# Side-chain replacements in a minibinder against a Syntrophobacter response regulator

The target is a response regulator receiver protein from Syntrophobacter fumaroxidans.

Target sequence: MRSFGGLRAGFQGVVMALVLVLDDERDACQLMARIISSFGHEVKAFTDSEEALKWVTRVEPDLALLDVGLRGSYGIDVVDRFLRIRPKLKAILITGYPSMATAGEAFHSGTLDLLVKPVELDELEARVRLALGLIK

Starting binder sequence: MAELTEEEREDLIETAKDILKDVRHFLENGPDWENNGITKSFQQLVEEVGLAEEKAEEVASMELDQESLEAKEEVLEEILEELESQ

Predicted structure:
Amino acid sequence: MRSFGGLRAGFQGVVMALVLVLDDERDACQLMARIISSFGHEVKAFTDSEEALKWVTRVEPDLALLDVGLRGSYGIDVVDRFLRIRPKLKAILITGYPSMATAGEAFHSGTLDLLVKPVELDELEARVRLALGLIK
Amino acid sequence: MAELTEEEREDLIETAKDILKDVRHFLENGPDWENNGITKSFQQLVEEVGLAEEKAEEVASMELDQESLEAKEEVLEEILEELESQ
């Protein structure tokens, strides 16, 4: 044990959330996963929505970050499918097409948040913390 | 006679194998930034299989140090042995 790592083990209040990352562009998926891990969370990442959906039937993540396709309608369909499996799951949709995403039922119910590309790291971290209930 | 359906048993086997792969990768190579959801997934698995409370407490650490991960590896192997023997 070196330094405060062991002390963190003694503090079960050190919150590590489990964050699902879904991004169909492999390099972007890896980058996002590294970013989320750097915030102190555990990550399970997928480039395929069907694999992610199957995994969510077995394991419940605390948050889903979804960056699928360049068209918001595809992303909304994926969000709806996740919420059918896990109705209480919080999601952030990362999109270049925010007007299409705001038509979705999940956005208006407060279970979906939007990040409009390009995304700044400080904003991403703040929105992740908000979705996880770590602030406010 | 199993209390689990065949589908439930297969799902638990798949989950345990997935976590075990991540644990072994972490022990050999350090964190896999894409798939490092070991501690929370392990906790959920332990609850679903109904691991005895004493054993669950022994492996409850949220640390990713070598000792904690080796303990989880051992328990995962035991869980898989039991699930696959049915």

All structures and effects described here come from computational predictions of the interface, and none is measured.

## D to P at position 18, N to V at position 35, N to S at position 36 and E to F at position 63

With these four binder replacements, predicted binding is far weaker than for the starting design, which remains the parent. The mutant has no reliable pose. In the parent, binder D18 forms a salt bridge with target K44, N35 rests against that lysine, and N36 hydrogen-bonds to target S37 and the V43 backbone. Proline removes the charge at 18 and may distort the first helix, although its share of the loss is unknown.

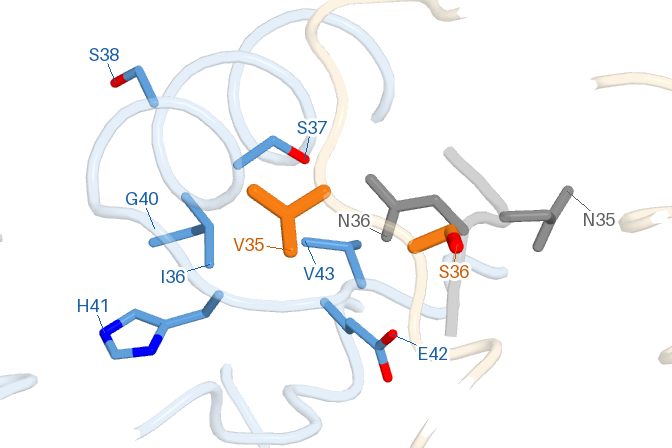
N to S at position 36 and N to V at position 35, overlaid on the parent's pose near target S37, E42 and V43, with old side chains gray, new ones orange and target residues blue. Dashes in these pictures mark polar contacts in a single prediction; the text follows the consensus of the predictions, so the two can differ.

## D to M at position 11, E to K at position 14, K to R at position 40 and L to Y at position 64

Computed binding is essentially unchanged, and the parent is retained. Binder M11 still lies against target R58. K14 forfeits the salt bridge to that arginine, but binder D18 switches to it from target K44 as the pose shifts. Binder R40 keeps the lysine's hydrogen bonds but approaches the like-charged target R8, while Y64 adds a hydrogen bond to target E42. Gains and losses may cancel.

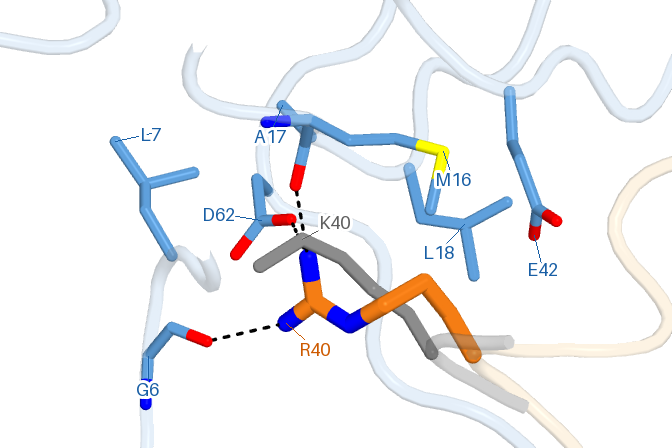
K to R at position 40, near target M16, L18, E42 and D62.

## V to A at position 23 and E to F at position 34

This mutant is predicted to bind much more weakly and is dropped. In the parent, binder E34 lies against target Q30 and A45 and shares a backbone hydrogen bond with A45, whereas V23 has no lasting target contact. Without a dependable mutant pose, the cause remains open.

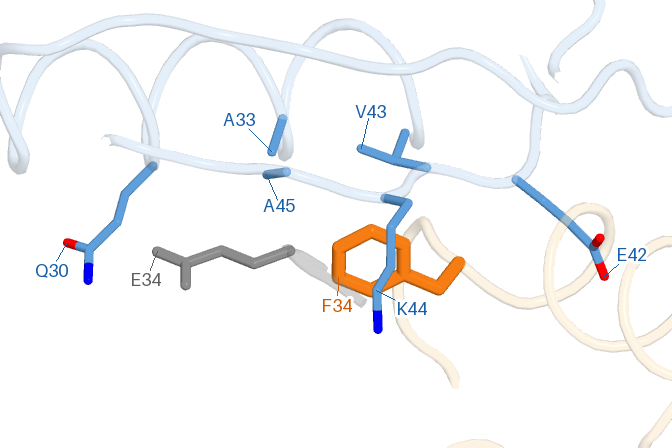
E to F at position 34, overlaid on the parent's pose near target Q30, A33 and A45.

## E to D at position 14 and I to R at position 38

Computed binding goes down sharply, so the parent stays. No convincing pose emerges. The shorter aspartate may struggle to reach target R58, the salt-bridge partner of binder E14. Arginine also puts a long, charged side chain where binder I38 only grazes target E42.

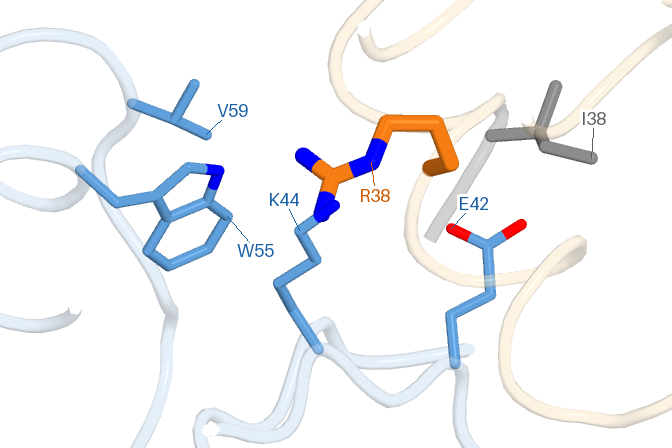
I to R at position 38, overlaid on the parent's pose near target E42, K44, W55 and V59.

## L to N at position 12, F to Y at position 26, T to S at position 39 and S to Q at position 41

The mutant is predicted to bind more tightly and becomes the parent. Binder S41 only brushes target L18, W55 and V59, but the longer Q41 rests on W55 and hydrogen-bonds to it, a plausible source of the gain. Binder S39 preserves the threonine's hydrogen bonds to target E42, and positions 12 and 26 make no regular contact. The pose shifts, giving binder D18 a salt bridge with target R58 and drawing binder E34 away from target A45.

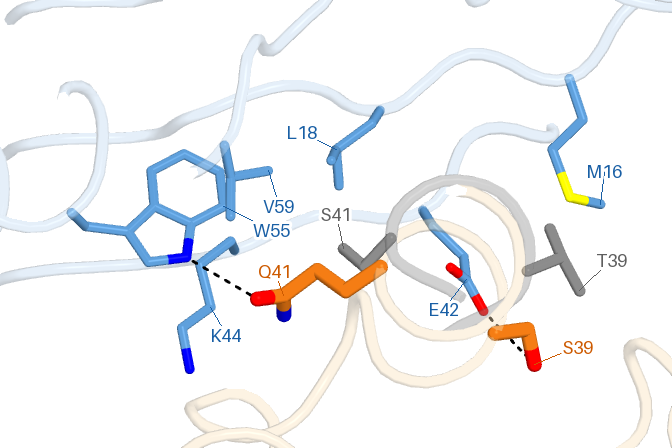
S to Q at position 41 and T to S at position 39, with target L18, E42, W55 and V59.

## E to F at position 34 and E to K at position 54

Predicted binding stays about level, and neither replacement is kept. Binder position 34 trades the current parent's salt bridge with target R26 for aromatic packing against target Q30, A33 and A45, perhaps an even exchange. Binder position 54 stays off the interface. In the shifted pose, binder M62 meets target M16.

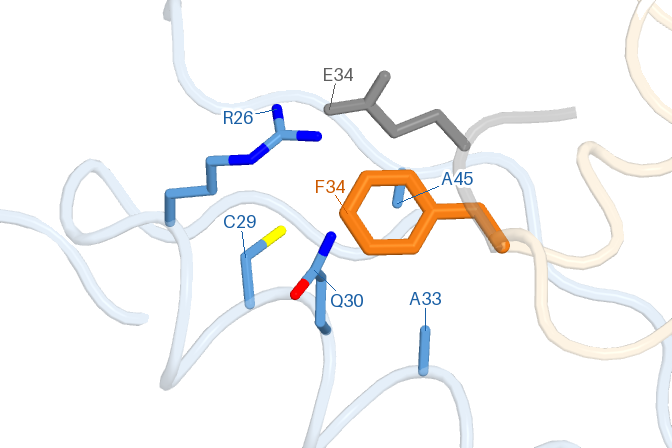
E to F at position 34, among target R26, Q30, A33 and A45.

## E to F at position 34 and K to Y at position 55

This pair is expected to enhance affinity greatly, and the mutant becomes the parent. Binder F34 gives up the salt bridge and only skims target R26 and Q30, Y55 has no persistent target contact, and binder M62 again settles on target M16. These contacts do not explain the gain. F34 has now accompanied three different outcomes, suggesting that the surrounding sequence matters.

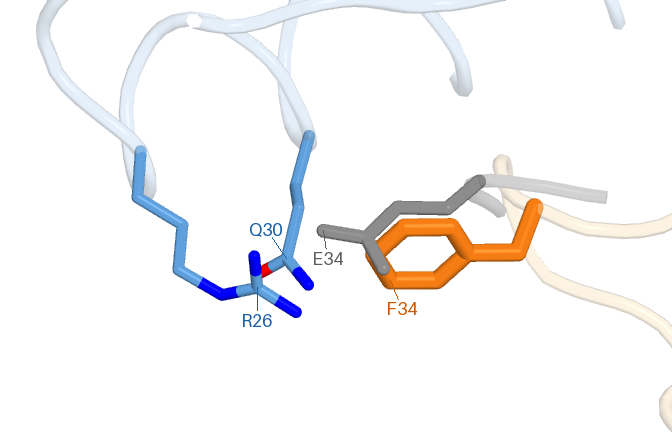
E to F at position 34, beside target R26 and Q30.

## E to Y at position 14, S to T at position 39 and A to L at position 60

Predicted binding is much weaker, leaving the parent in place. Binder Y14 still leans on target R58 but cannot form the glutamate's salt bridges with target K54 and R58, and binder D18 loses its bridge to R58 too. Binder T39 keeps only the backbone hydrogen bond to target E42, while position 60 makes no steady contact. Lost charge pairing is a likely contributor.

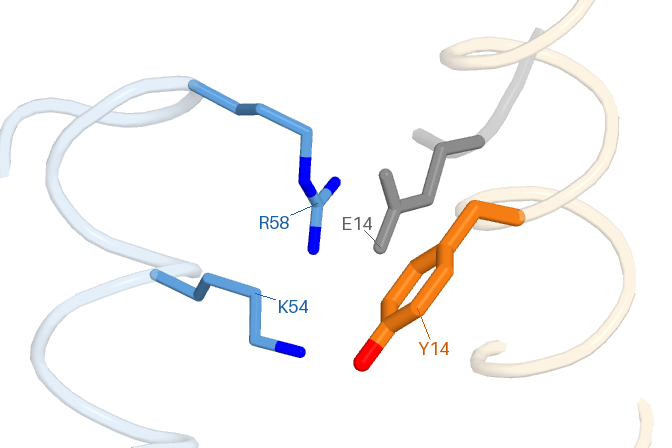
E to Y at position 14, beside target K54 and R58.

## Q to M at position 41, Q to N at position 43 and E to A at position 48

These replacements are expected to reduce affinity greatly and are discarded. The mutant cannot be placed reliably on the target. Methionine lacks the amide through which binder Q41 hydrogen-bonds to target W55, which may matter. Binder Q43 and E48 have little or no target contact in the parent.

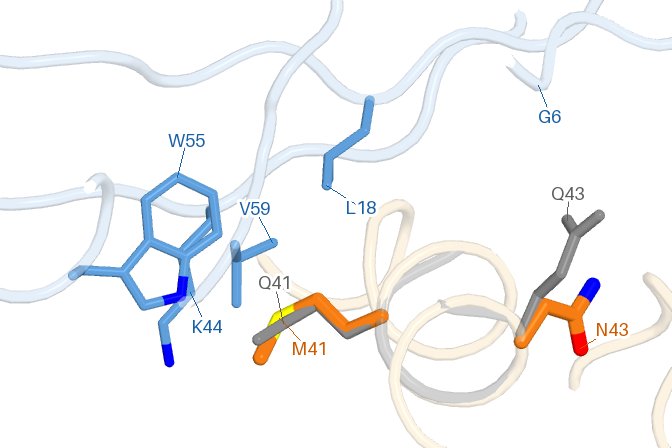
Q to M at position 41 and Q to N at position 43, overlaid on the parent's pose near target G6, L18 and W55.

## D to E at position 11, E to G at position 14, F to L at position 34 and I to F at position 38

Computed binding goes down steeply, and the parent stands. Binder E11 and G14 scarcely reach target R58, the salt bridges from position 14 vanish, and binder T15 loses its hydrogen bond to R58. Glycine may also loosen the helix. Binder L34 makes no regular contact, and F38, like the isoleucine, only grazes target E42.

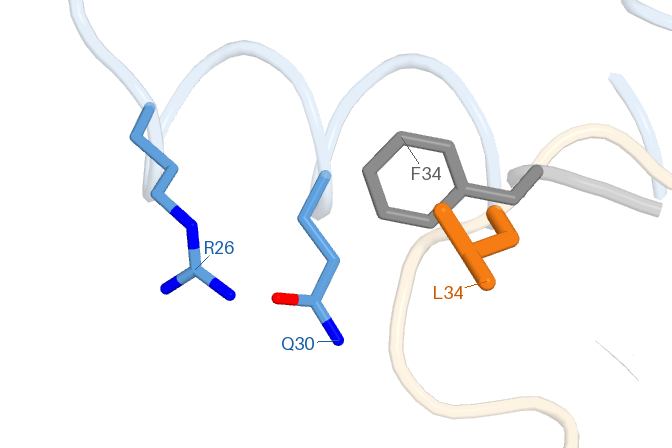
F to L at position 34, near target R26 and Q30.

## K to R at position 40 and A to H at position 60

The mutant is predicted to bind more weakly and is set aside. Binder R40 retains the hydrogen bonds to target M16 and E42 and adds a salt bridge with target D62, but no longer rests on target A17. Its broader tip may fit less snugly, although the earlier mutant containing R40 showed no net change. An indirect effect of binder H60, off the interface, is also possible.

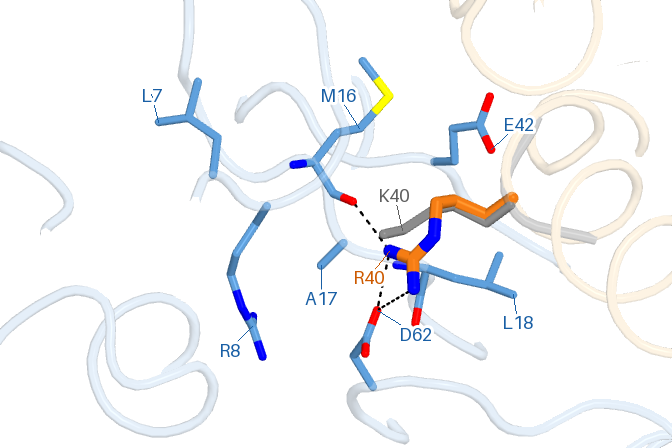
K to R at position 40, with target M16, A17, L18, E42 and D62.

## V to A at position 23, E to K at position 54 and A to E at position 56

Computed binding goes up, and this mutant becomes the parent. None of the three binder positions touches the target consistently before or after, so any benefit is presumably indirect. A23 and K54 each appeared earlier in a mutant that did not improve, which cautions against judging one replacement by its group.

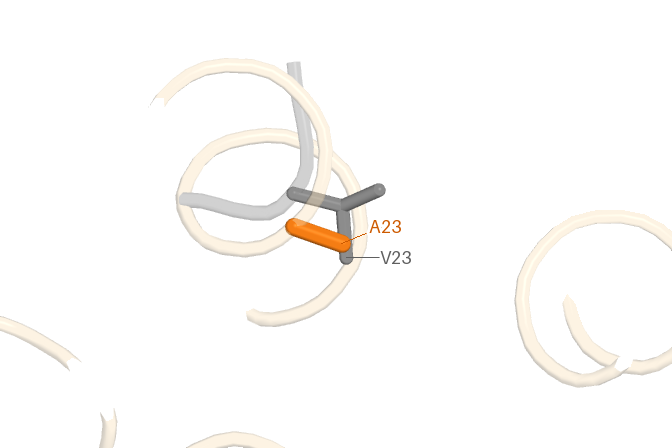
V to A at position 23, with no target residue near enough to be drawn.

## D to E at position 22, Q to N at position 44 and D to Q at position 65

Predicted binding is far weaker, and the parent is kept. The mutant's pose is uncertain. In the parent, binder D22 pairs with target K44, Q44 hydrogen-bonds to the target E60 backbone, and D65 has no steady partner. The replacements at 22 and 44 preserve chemistry but change length by one methylene, so reach may be important.

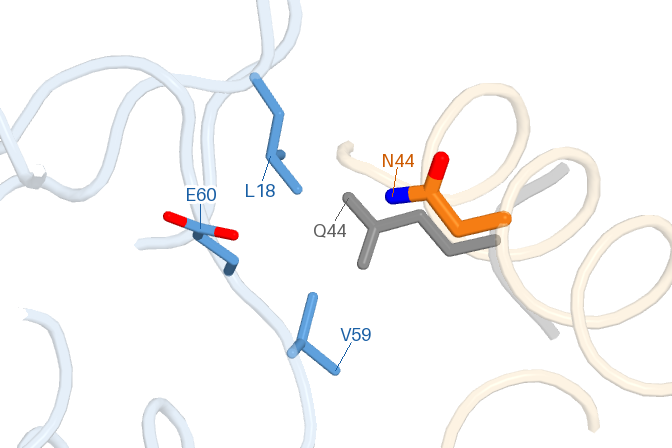
Q to N at position 44, near target L18, V59 and E60.

## K to H at position 40 and L to M at position 64

This pair is expected to reduce affinity substantially and is not carried forward. Binder H40 keeps the lysine's contacts and adds a hydrogen bond to target E42, while M64 loses the leucine's slight touch on that residue. However, the pose shifts, and binder F34, N35 and N36 lose contacts with target Q30, A45 and S37, respectively. Accommodating the ring may come at the expense of this loop.

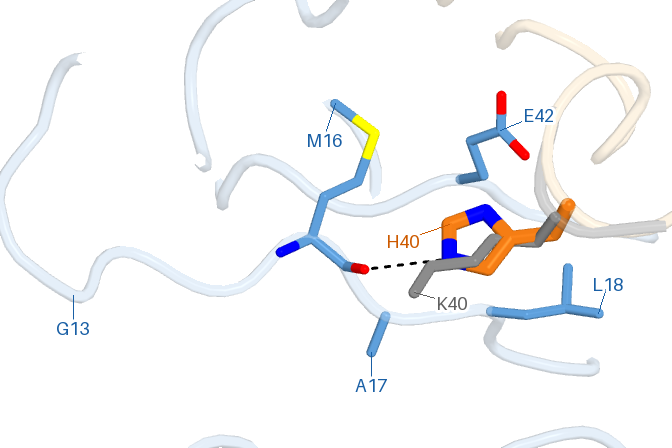
K to H at position 40, with target M16, A17, L18 and E42.

## F to L at position 34, Q to E at position 44, M to K at position 62 and L to R at position 64

The mutant is predicted to bind far more weakly, so the parent remains. No trustworthy pose is found. By this stage binder F34 covers target Q30, A33 and A45, which leucine may do less well. Binder E44 would bring negative charge toward target E60, and K62 would put a charge against the nonpolar target M16. These possibilities cannot be separated.

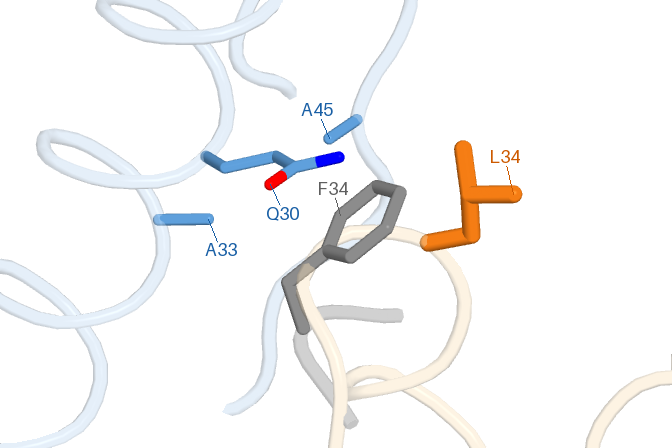
F to L at position 34, overlaid on the parent's pose near target Q30, A33 and A45.

## D to N at position 32, I to V at position 38 and Q to H at position 41

Computed binding goes down by a wide margin, and all three replacements are dropped. The mutant has no well-defined pose. In the parent, binder D32 hardly touches target R34, and I38 bonds to target E42 through its backbone, which valine could also do. Histidine may fail to reproduce the hydrogen bond from binder Q41 to target W55.

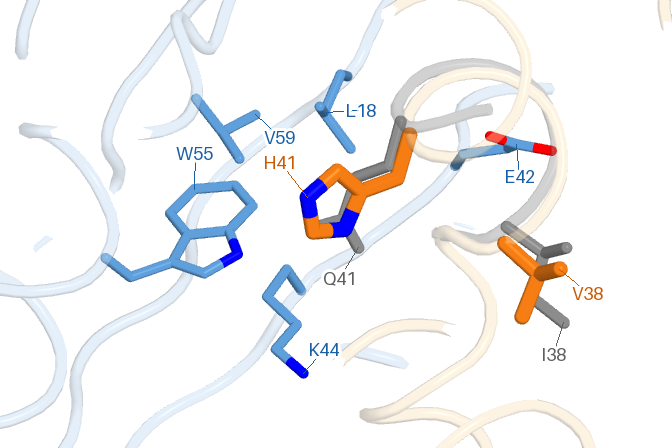
Q to H at position 41 and I to V at position 38, near target E42, K44 and W55.

## S to H at position 39 and M to F at position 62

Predicted binding is weaker, and the parent is retained. Binder F62 rests on target M16 as the methionine does. Binder H39 lies against target E42 but loses the serine's side-chain hydrogen bond. Binder N35, N36 and I38 also lose hydrogen bonds to target A45, V43 and E42, respectively, suggesting that the larger ring disturbs the adjoining loop.

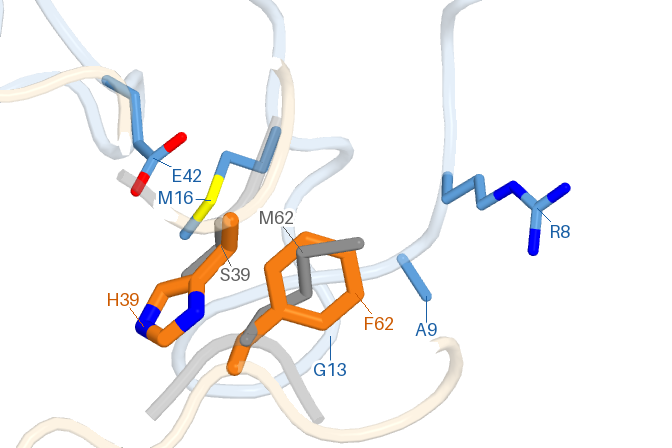
M to F at position 62 and S to H at position 39, near target M16 and E42.

## The resulting design

The best design overall carries N12, A23, Y26, F34, S39, Q41, K54, Y55 and E56. It is predicted to bind far more tightly than the starting design, with a confidently modelled interface.

Final binder sequence: MAELTEEEREDNIETAKDILKDARHYLENGPDWFNNGISKQFQQLVEEVGLAEKYEEEVASMELDQESLEAKEEVLEEILEELESQ

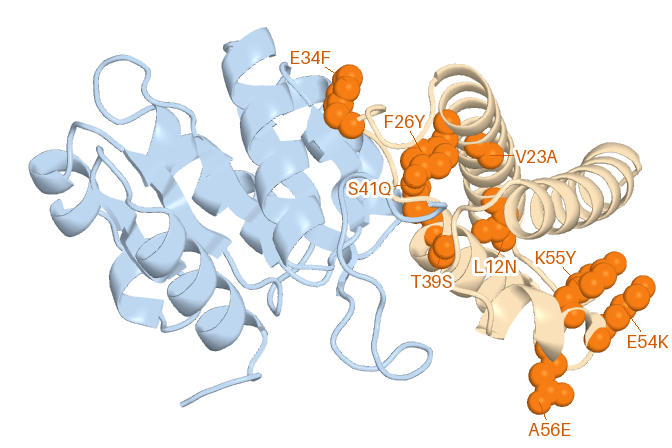
The final complex, with the target pale blue, the binder pale orange and side chains that differ from the start as orange spheres.

## What the predictions favor

The predictions favor a binder whose residues 35 to 40 lay hydrogen bonds along the target strand from E42 to A45, largely through backbone groups. N36 and G37 engage target V43, a small hydroxyl side chain at 39 suits target E42, and K40 lies over target M16, A17 and L18. Glutamines at binder positions 41 and 44 supply amides that reach target W55 and the E60 backbone.

On the first helix, acidic E14, D18 and D22 complement target R58 and K44, supported by D11 and T15. Binder F34 covers target Q30, A33 and A45, although its value appears to depend on context, and M62 offers nonpolar packing to target M16.

Best avoided are histidine at 39 or 40, other side chains in place of the two glutamines, and loss of acidic contacts to target R58 without compensation. Every mutant combines several replacements, so these preferences are inferences, and positions away from the interface also appear to influence predicted binding.